# A nanobody interface with an Actinobaculum suis acetyltransferase

The target was an acetyltransferase (GNAT) family protein from Actinobaculum suis.

Target sequence: MPNNSNGITVVPYHPRYKKDFQELNKAWITEMFTMEPQDYVDLENFENLLDQGGQIFFALDAAPAPASANEAAPAPANGVSTVHAATTGTGTAEIPGTVLACCMIAPMADGDWEIMKFAARGMASGRGAGSACLQACLDYARDCRVDRVINVSNRKCAAAIHIYRKFGFEEIPVDKEKFPFERGDIAFELQL

Starting nanobody, numbered sequentially like the target: QVQLQESGGGLVQPGGSLRLSCAASGRTDDIVSASWFRQAPGKEREFVATANWKTGSTFYADSVQGRFTVSRDNAKNTVYLQMNSLKPEDTAVYYCAIAMLYYSNRFKLYWGQGTQVTVSS

Structure prediction before any mutation:
């Protein structure tokens, strides 16, 4: 069966998702703020953070389930049954699912890791795509033996802040020496 | 830490060309990208073009795609903006910006003083 109890599949970064990453983040920035030079630099150079060990996770609207297996099959044994468009030989070209959300995590110089660029279509609409990306970032940090994850956000980002608190992030003072940017007016930490 | 010197602005007729230069000096080993922004009177500063310092990869704003070319010469620590088929709408002060890693997961921008480009008959 597909691996989506709500139709969502989470995947790590691949260059095919670069435009989706940029567009998802531009959307919330332009909704709440105005694009500033820093935003362009961040979105055009995020690969540098991946080179330092960071990762981006994407939540995809899963492709339709494959055509039903014939009923003669015994109980399914496929524990990782992906629902995705078949290759060129099956009548549907590779059509990846729609990207619903993304979330980036990257190491900081002091040993903490930072969640950033957390974006989703309709973050408040309740499909859990944003939460799935955030969970994947935290699992990645745990696999890397990270002790503490930080996020710096803006109070206007109410839906994201709600999700951080639901995940157990606790509010901390913004460290203006590390995060001097004006739009960073609320900060969170999560001990892993 | 890094200092930027811009040049090449001026007055040009519609359809004409200009080439802007931005030379970086000082500490240049940590440069991530070099970008051009512009600001017309009464408007916000807007993105024009960027070049990744290591790979040379480029990206352009839609309004300049196909007319402007950004390039860099790492040996001279210089970024260029070749502007062709100039339109009155391109009139602005053009700023060079250099991005450097700040605190491993942040970028800090350093700005030139700006150079005026005026496209008028």
């Amino acid at each position: 069966m597909p691996n989506n109890s709500n139709g969502i599949t989470v995947v790590p970064y691949h260059p095919r998702y670069k435009k989706d990453f940029q567009e998802l983040n531009k959307a919330w920035i332009t909704e709440m703020f105005t694009m500033e030079p820093q935003d362009y630099v961040d979105l055009e150079n995020f690969e540098n953070l991946l080179d330092q060990g960071g990762q981006i996770f994407f939540a995809l609207d899963a492709a339709p389930a494959p055509a039903s297996a014939n009923e003669a099959a015994p109980a399914p044994a496929n524990g990782v049954s992906t629902v995705h468009a078949a290759t060129t030989g099956t009548g549907t070209a590779e059509i990846p699912g729609t990207v619903l959300a993304c979330c980036m995590i990257a190491p900081m110089a002091d040993g903490d890791w930072e969640i950033m660029k957390f974006a989703a279509r309709g973050m408040a609409s309740g499909r859990g795509a944003g939460s799935a990306c955030l969970q994947a970032c935290l699992d990645y940090a745990r696999d890397c033996r990270v002790d503490r994850v930080i996020n710096v956000s803006n109070r206007k980002c109410a839906a994201a802040i709600h999700i951080y608190r639901k995940f157990g992030f606790e509010e901390i003072p913004v460290d203006k020496e590390k995060f001097p940017f004006e739009r960073g007016d609320i900060a969170f930490e999560l001990q892993l | 830490q890094v200092q930027l010197q811009e040049s090449g602005g001026g007055l040009v007729q519609p359809g004409g060309s200009l080439r802007l230069s931005c030379a970086a000096s000082g500490r240049t080993d940590d440069i991530v990208s070099a970008s051009w922004f512009r600001q017309a009177p009464g408007k916000e500063r807007e993105f024009v073009a960027t070049a990744n310092w290591k790979t040379g990869s480029t990206f352009y704003a839609d309004s300049v795609q196909g007319r402007f070319t950004v390039s860099r010469d790492n040996a001279k620590n210089t970024v260029y903006l070749q502007m062709n088929s100039l339109k009155p709408e391109d009139t602005a002060v053009y700023y060079c910006a250099i991005a450097m890693l700040y605190y491993s997961n942040r970028f800090k921008l350093y700005w030139g003083q700006g150079t005026q480009v005026t496209v008028s008959s």

All structures and changes in binding described here were predicted by computation, and none was confirmed by measurement.

## CDR3 against the target's helices

The first candidate changed N to L at position 105 and F to I at position 107, both in CDR3. The predicted effect on binding was strongly unfavorable. N105 had hydrogen-bonded to target E114, which leucine cannot do. F107 had rested on target V41, D42, N45, N48 and L49, whereas isoleucine packed against only V41 and N45. Either loss could have mattered. The starting design remained the template, the best design so far.

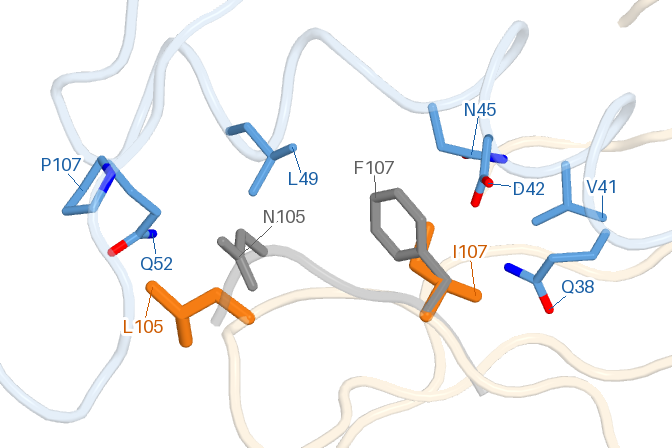
N to L at 105 and F to I at 107 near target V41, N45 and Q52, with old side chains gray, new ones orange and target residues blue. The close-ups each come from a single predicted structure, whose polar contacts are dashed; the description keeps to bonds found in a majority of the models.

With L to F at position 109 of CDR3, the variant looked like a much worse binder than the template in the models. Phenylalanine kept leucine's contacts with target P37 and V41 and added Q38. Elsewhere, however, binder S33 and Y103 lost their hydrogen bonds to target N45 and K178. Although other contacts formed, the larger ring may have shifted the binder's seating.

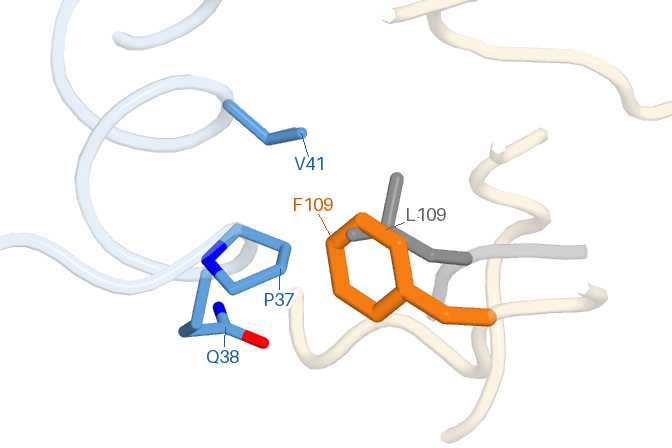
L to F at 109 beside target P37, Q38 and V41.

## CDR1 and CDR3 around target N45

Changing S to N at position 33 in CDR1, together with F to R at position 107, was predicted to destabilize the complex severely. S33 had hydrogen-bonded to target N45, and F107 had covered a partly nonpolar surface that probably suits a charged side chain poorly. The variant could not be placed reliably, so its contacts were unknown.

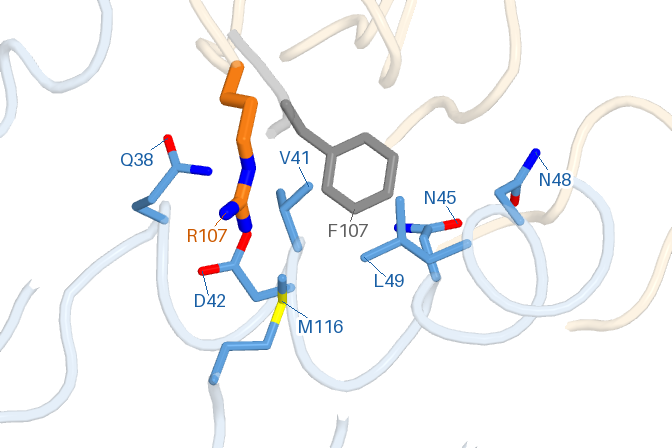
F to R at 107, overlaid on the earlier pose, near target V41, D42 and L49.

For Y to T at position 103 in CDR3, with F to I at position 107, the computed effect was again very unfavorable. Y103 had lain against target M108, A109 and K178. No dependable binding arrangement emerged, perhaps because two broad aromatic surfaces were removed at once.

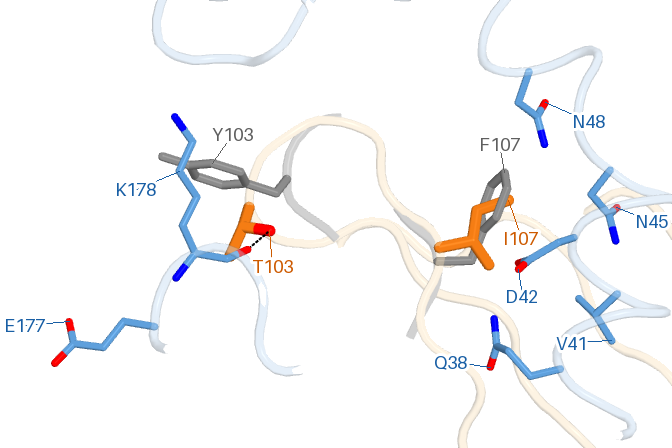
Y to T at 103 and F to I at 107 near target K178, V41 and N45.

A variant with S to Y at position 104 in CDR3 and F to H at position 107 was expected to bind more weakly than the template. Tyrosine packed against target Q52, M108 and A109 but lacked serine's hydrogen bonds. Histidine gained a hydrogen bond to target D42 while giving up N45, N48 and L49. The two effects could not be separated.

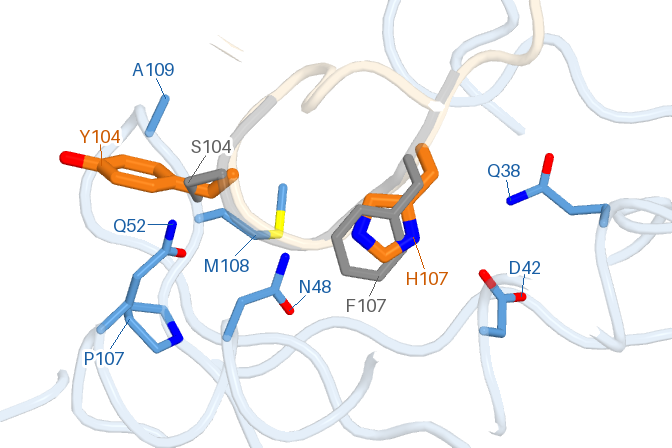
S to Y at 104 and F to H at 107 near target Q52, M108 and D42.

Changing S to R at position 33 alone greatly destabilized the modelled complex. No credible pose was obtained. Serine had been close enough to bond with target N45, so arginine plausibly had too little room.

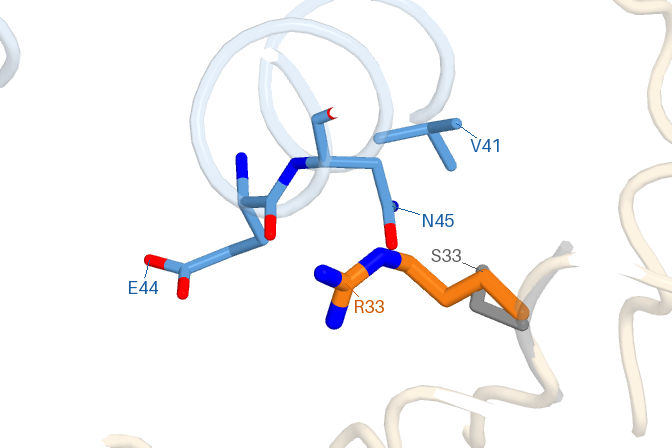
S to R at 33, overlaid on the earlier pose, near target V41, E44 and N45.

## CDR2 and the loops beside CDR3

The next candidate changed T to R at position 55 in CDR2, with a favorable predicted effect on binding. Threonine had made no lasting contact, whereas arginine formed salt bridges with target E47 and D51. Its length and positive charge apparently suited this acidic stretch of helix. This candidate became the template.

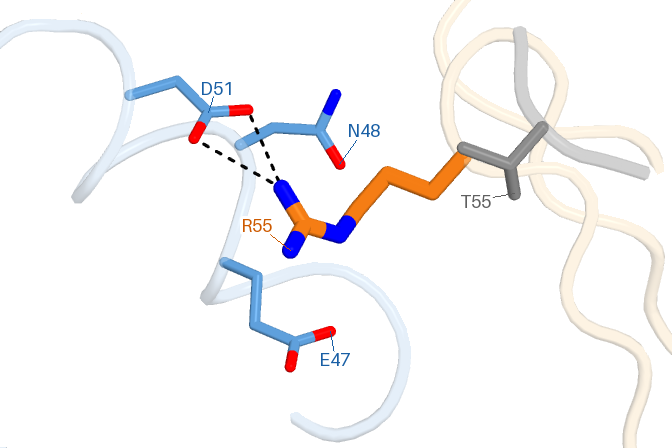
T to R at 55 beside target E47, N48 and D51.

With Y to R at position 102 and S to Y at position 104, both in CDR3, the modelled variant looked like a worse binder. Y102 had hydrogen-bonded to the backbone of target E177 and packed against P180, but arginine found no consistent partner. Y104 contacted target M108 and K178, while neighboring binder Y103 lost M108 and D110. Both changes may have unsettled the loop.

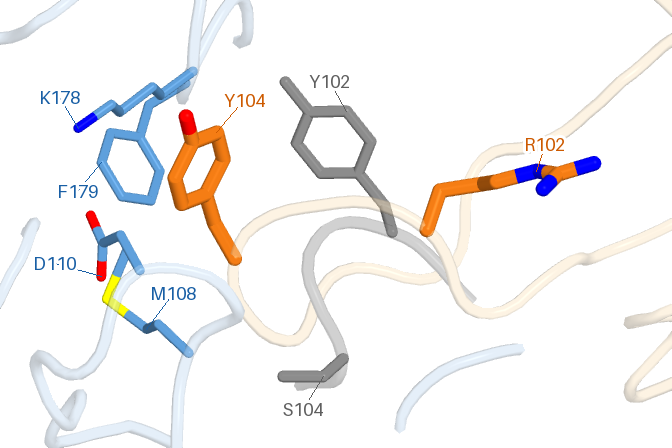
Y to R at 102 and S to Y at 104, with the old binder overlaid on the new pose, near target M108, D110 and K178.

Pairing S to T at position 57 in CDR2 with S to F at position 104 was computed to stabilize the complex. Neither residue at 57 engaged the target steadily. F104 traded serine's hydrogen bond for packing against target P107, M108 and A109, and binder Y103 gained a backbone-to-backbone hydrogen bond with A109. The contacts pointed toward position 104, although it was not tested alone. Both changes entered the template.

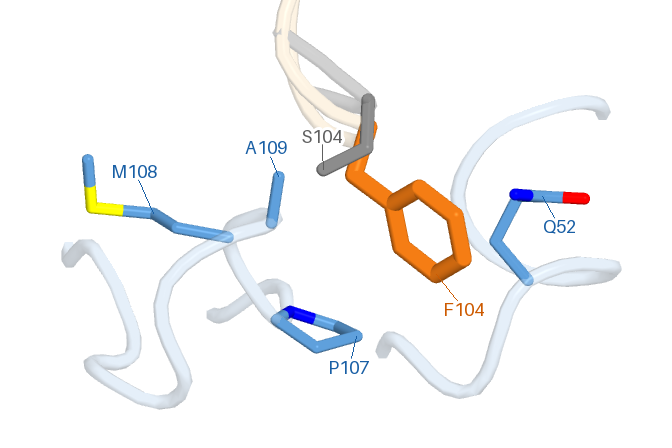
S to F at 104 beside target P107, M108 and A109.

For S to G at position 33 and F to G at position 104, the predicted effect was favorable. G33 gave up the hydrogen bond to target N45, and G104 only grazed the surface phenylalanine had covered. Meanwhile, binder K54 gained a salt bridge with target D51, and binder F59 and A99 gained packing on target Y40 and V41. Removing the side chains may have let the binder settle differently, but neither change could be credited individually. Both were carried forward.

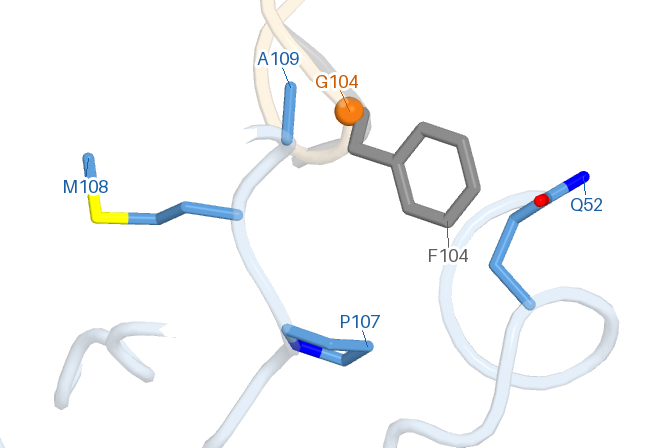
F to G at 104 near target Q52, P107 and A109.

## CDR3 around target E114

With R to N at position 106 in CDR3, the variant was predicted to be a worse binder than the template. Arginine had formed a salt bridge with target E114 and lain against M116 and F181. The shorter, neutral asparagine contacted only F179, and binder Y103 lost its hydrogen bond to target D110. Lost reach toward E114 was a likely cause.

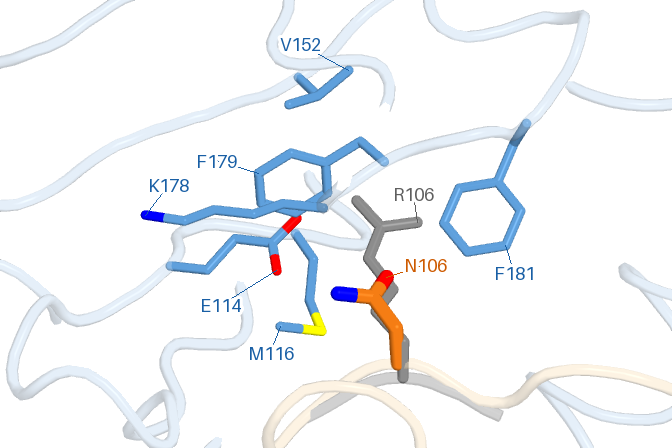
R to N at 106 near target E114, M116, F179 and F181.

Changing Y to K at position 103 and F to Y at position 107 sharply destabilized the predicted complex. Lysine kept only the contact with target K178, a like charge, and lost M108, A109 and D110. Y107 hydrogen-bonded to the backbone of target N45 but no longer covered N48 or L49. Either change could have been costly.

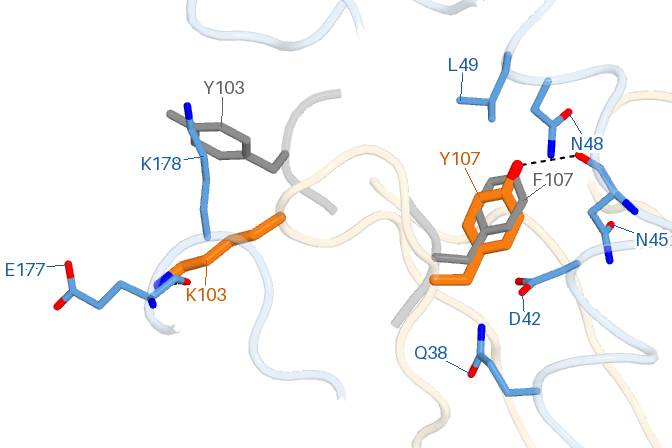
Y to K at 103 and F to Y at 107 near target K178, N45 and L49.

The computed effect of N to S at position 105 with R to H at position 106 was roughly neutral. Serine preserved the hydrogen bond to target E114. Histidine replaced the salt bridge with a hydrogen bond to the same glutamate and packed against F179 and F181. Keeping E114 engaged may explain the tolerance. The template was retained.

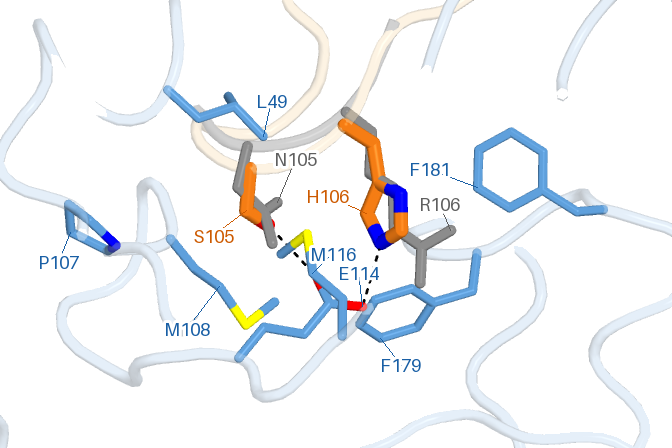
N to S at 105 and R to H at 106 near target E114, F179 and F181.

## The three loops around target N48

With V to A at position 32 in CDR1 and N to I at position 52 in CDR2, the variant looked like a far worse binder in the prediction. A32 exchanged packing on target N48 for a backbone hydrogen bond. Binder N52 had hydrogen-bonded to target N45 and N48, while isoleucine merely rested on N45. The salt bridge from binder K54 also disappeared. Lost polar pairing was a plausible cause, though valine's removal may have contributed.

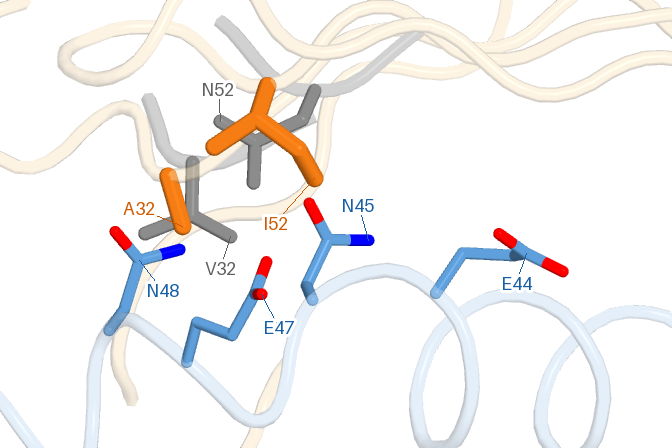
V to A at 32 and N to I at 52 near target N45 and N48.

Changing L to M at position 101 in CDR3 left the predicted stability of the complex about the same. Methionine packed against target L49, which leucine had only brushed, but binder F107 lost contact with target N48. Gain and loss may have cancelled, and the change was not kept.

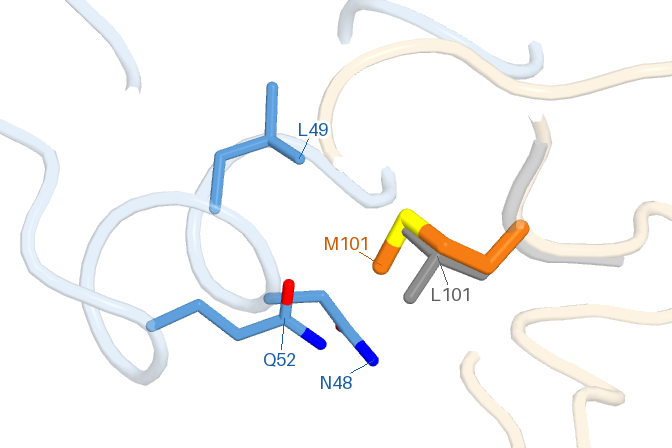
L to M at 101 beside target N48, L49 and Q52.

For Y to P at position 103 with F to I at position 107, the modelled effect was strongly unfavorable. Proline, which lacks a backbone NH, kept none of tyrosine's contacts, and binder Y102 lost its hold on target E177 and P180. Isoleucine again covered less helix than phenylalanine. Together they probably weakened CDR3 on both sides.

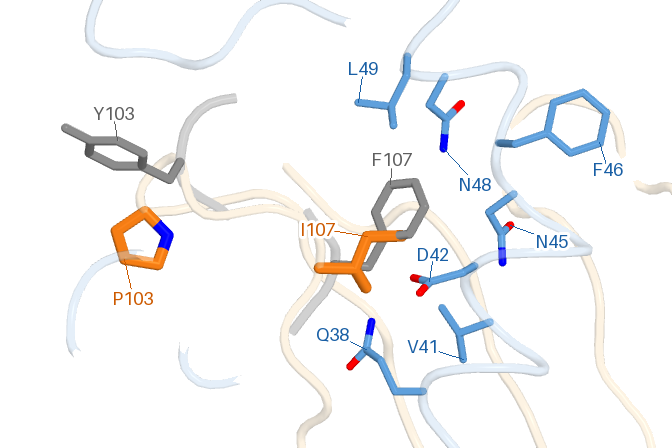
Y to P at 103 and F to I at 107, with target V41, N45 and L49.

## What the target favors

The best design combined S to G at position 33, T to R at position 55, S to T at position 57 and S to G at position 104. It was predicted to bind far better than the starting nanobody, with a confidently modelled interface.

Its sequence: QVQLQESGGGLVQPGGSLRLSCAASGRTDDIVGASWFRQAPGKEREFVATANWKRGTTFYADSVQGRFTVSRDNAKNTVYLQMNSLKPEDTAVYYCAIAMLYYGNRFKLYWGQGTQVTVSS

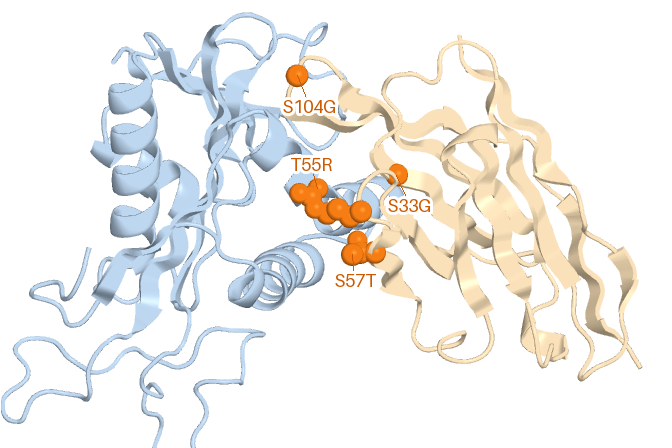
The whole final complex, with the target pale blue, the binder pale orange and side chains differing from the start as orange spheres.

The predictions favored aromatic residues in CDR3: F107 across target V41 to L49, Y103 against target M108 to D110, and Y102 beside target P180. Every candidate replacing one of them fared worse, although always alongside another change. Binder positions 105 and 106 appeared to need polar side chains that reach target E114.

In CDR2, the models favored positive residues at 54 and 55 facing target D51 and its acidic surroundings, and a hydrogen-bonding residue at 52 for target N45 and N48. Position 33 appeared best kept small. Position 104 accommodated phenylalanine or glycine, and 101 tolerated methionine. The predictions argued against bulk at 33, phenylalanine in place of L109, and trading away the aromatic contacts or the bonds to target E114.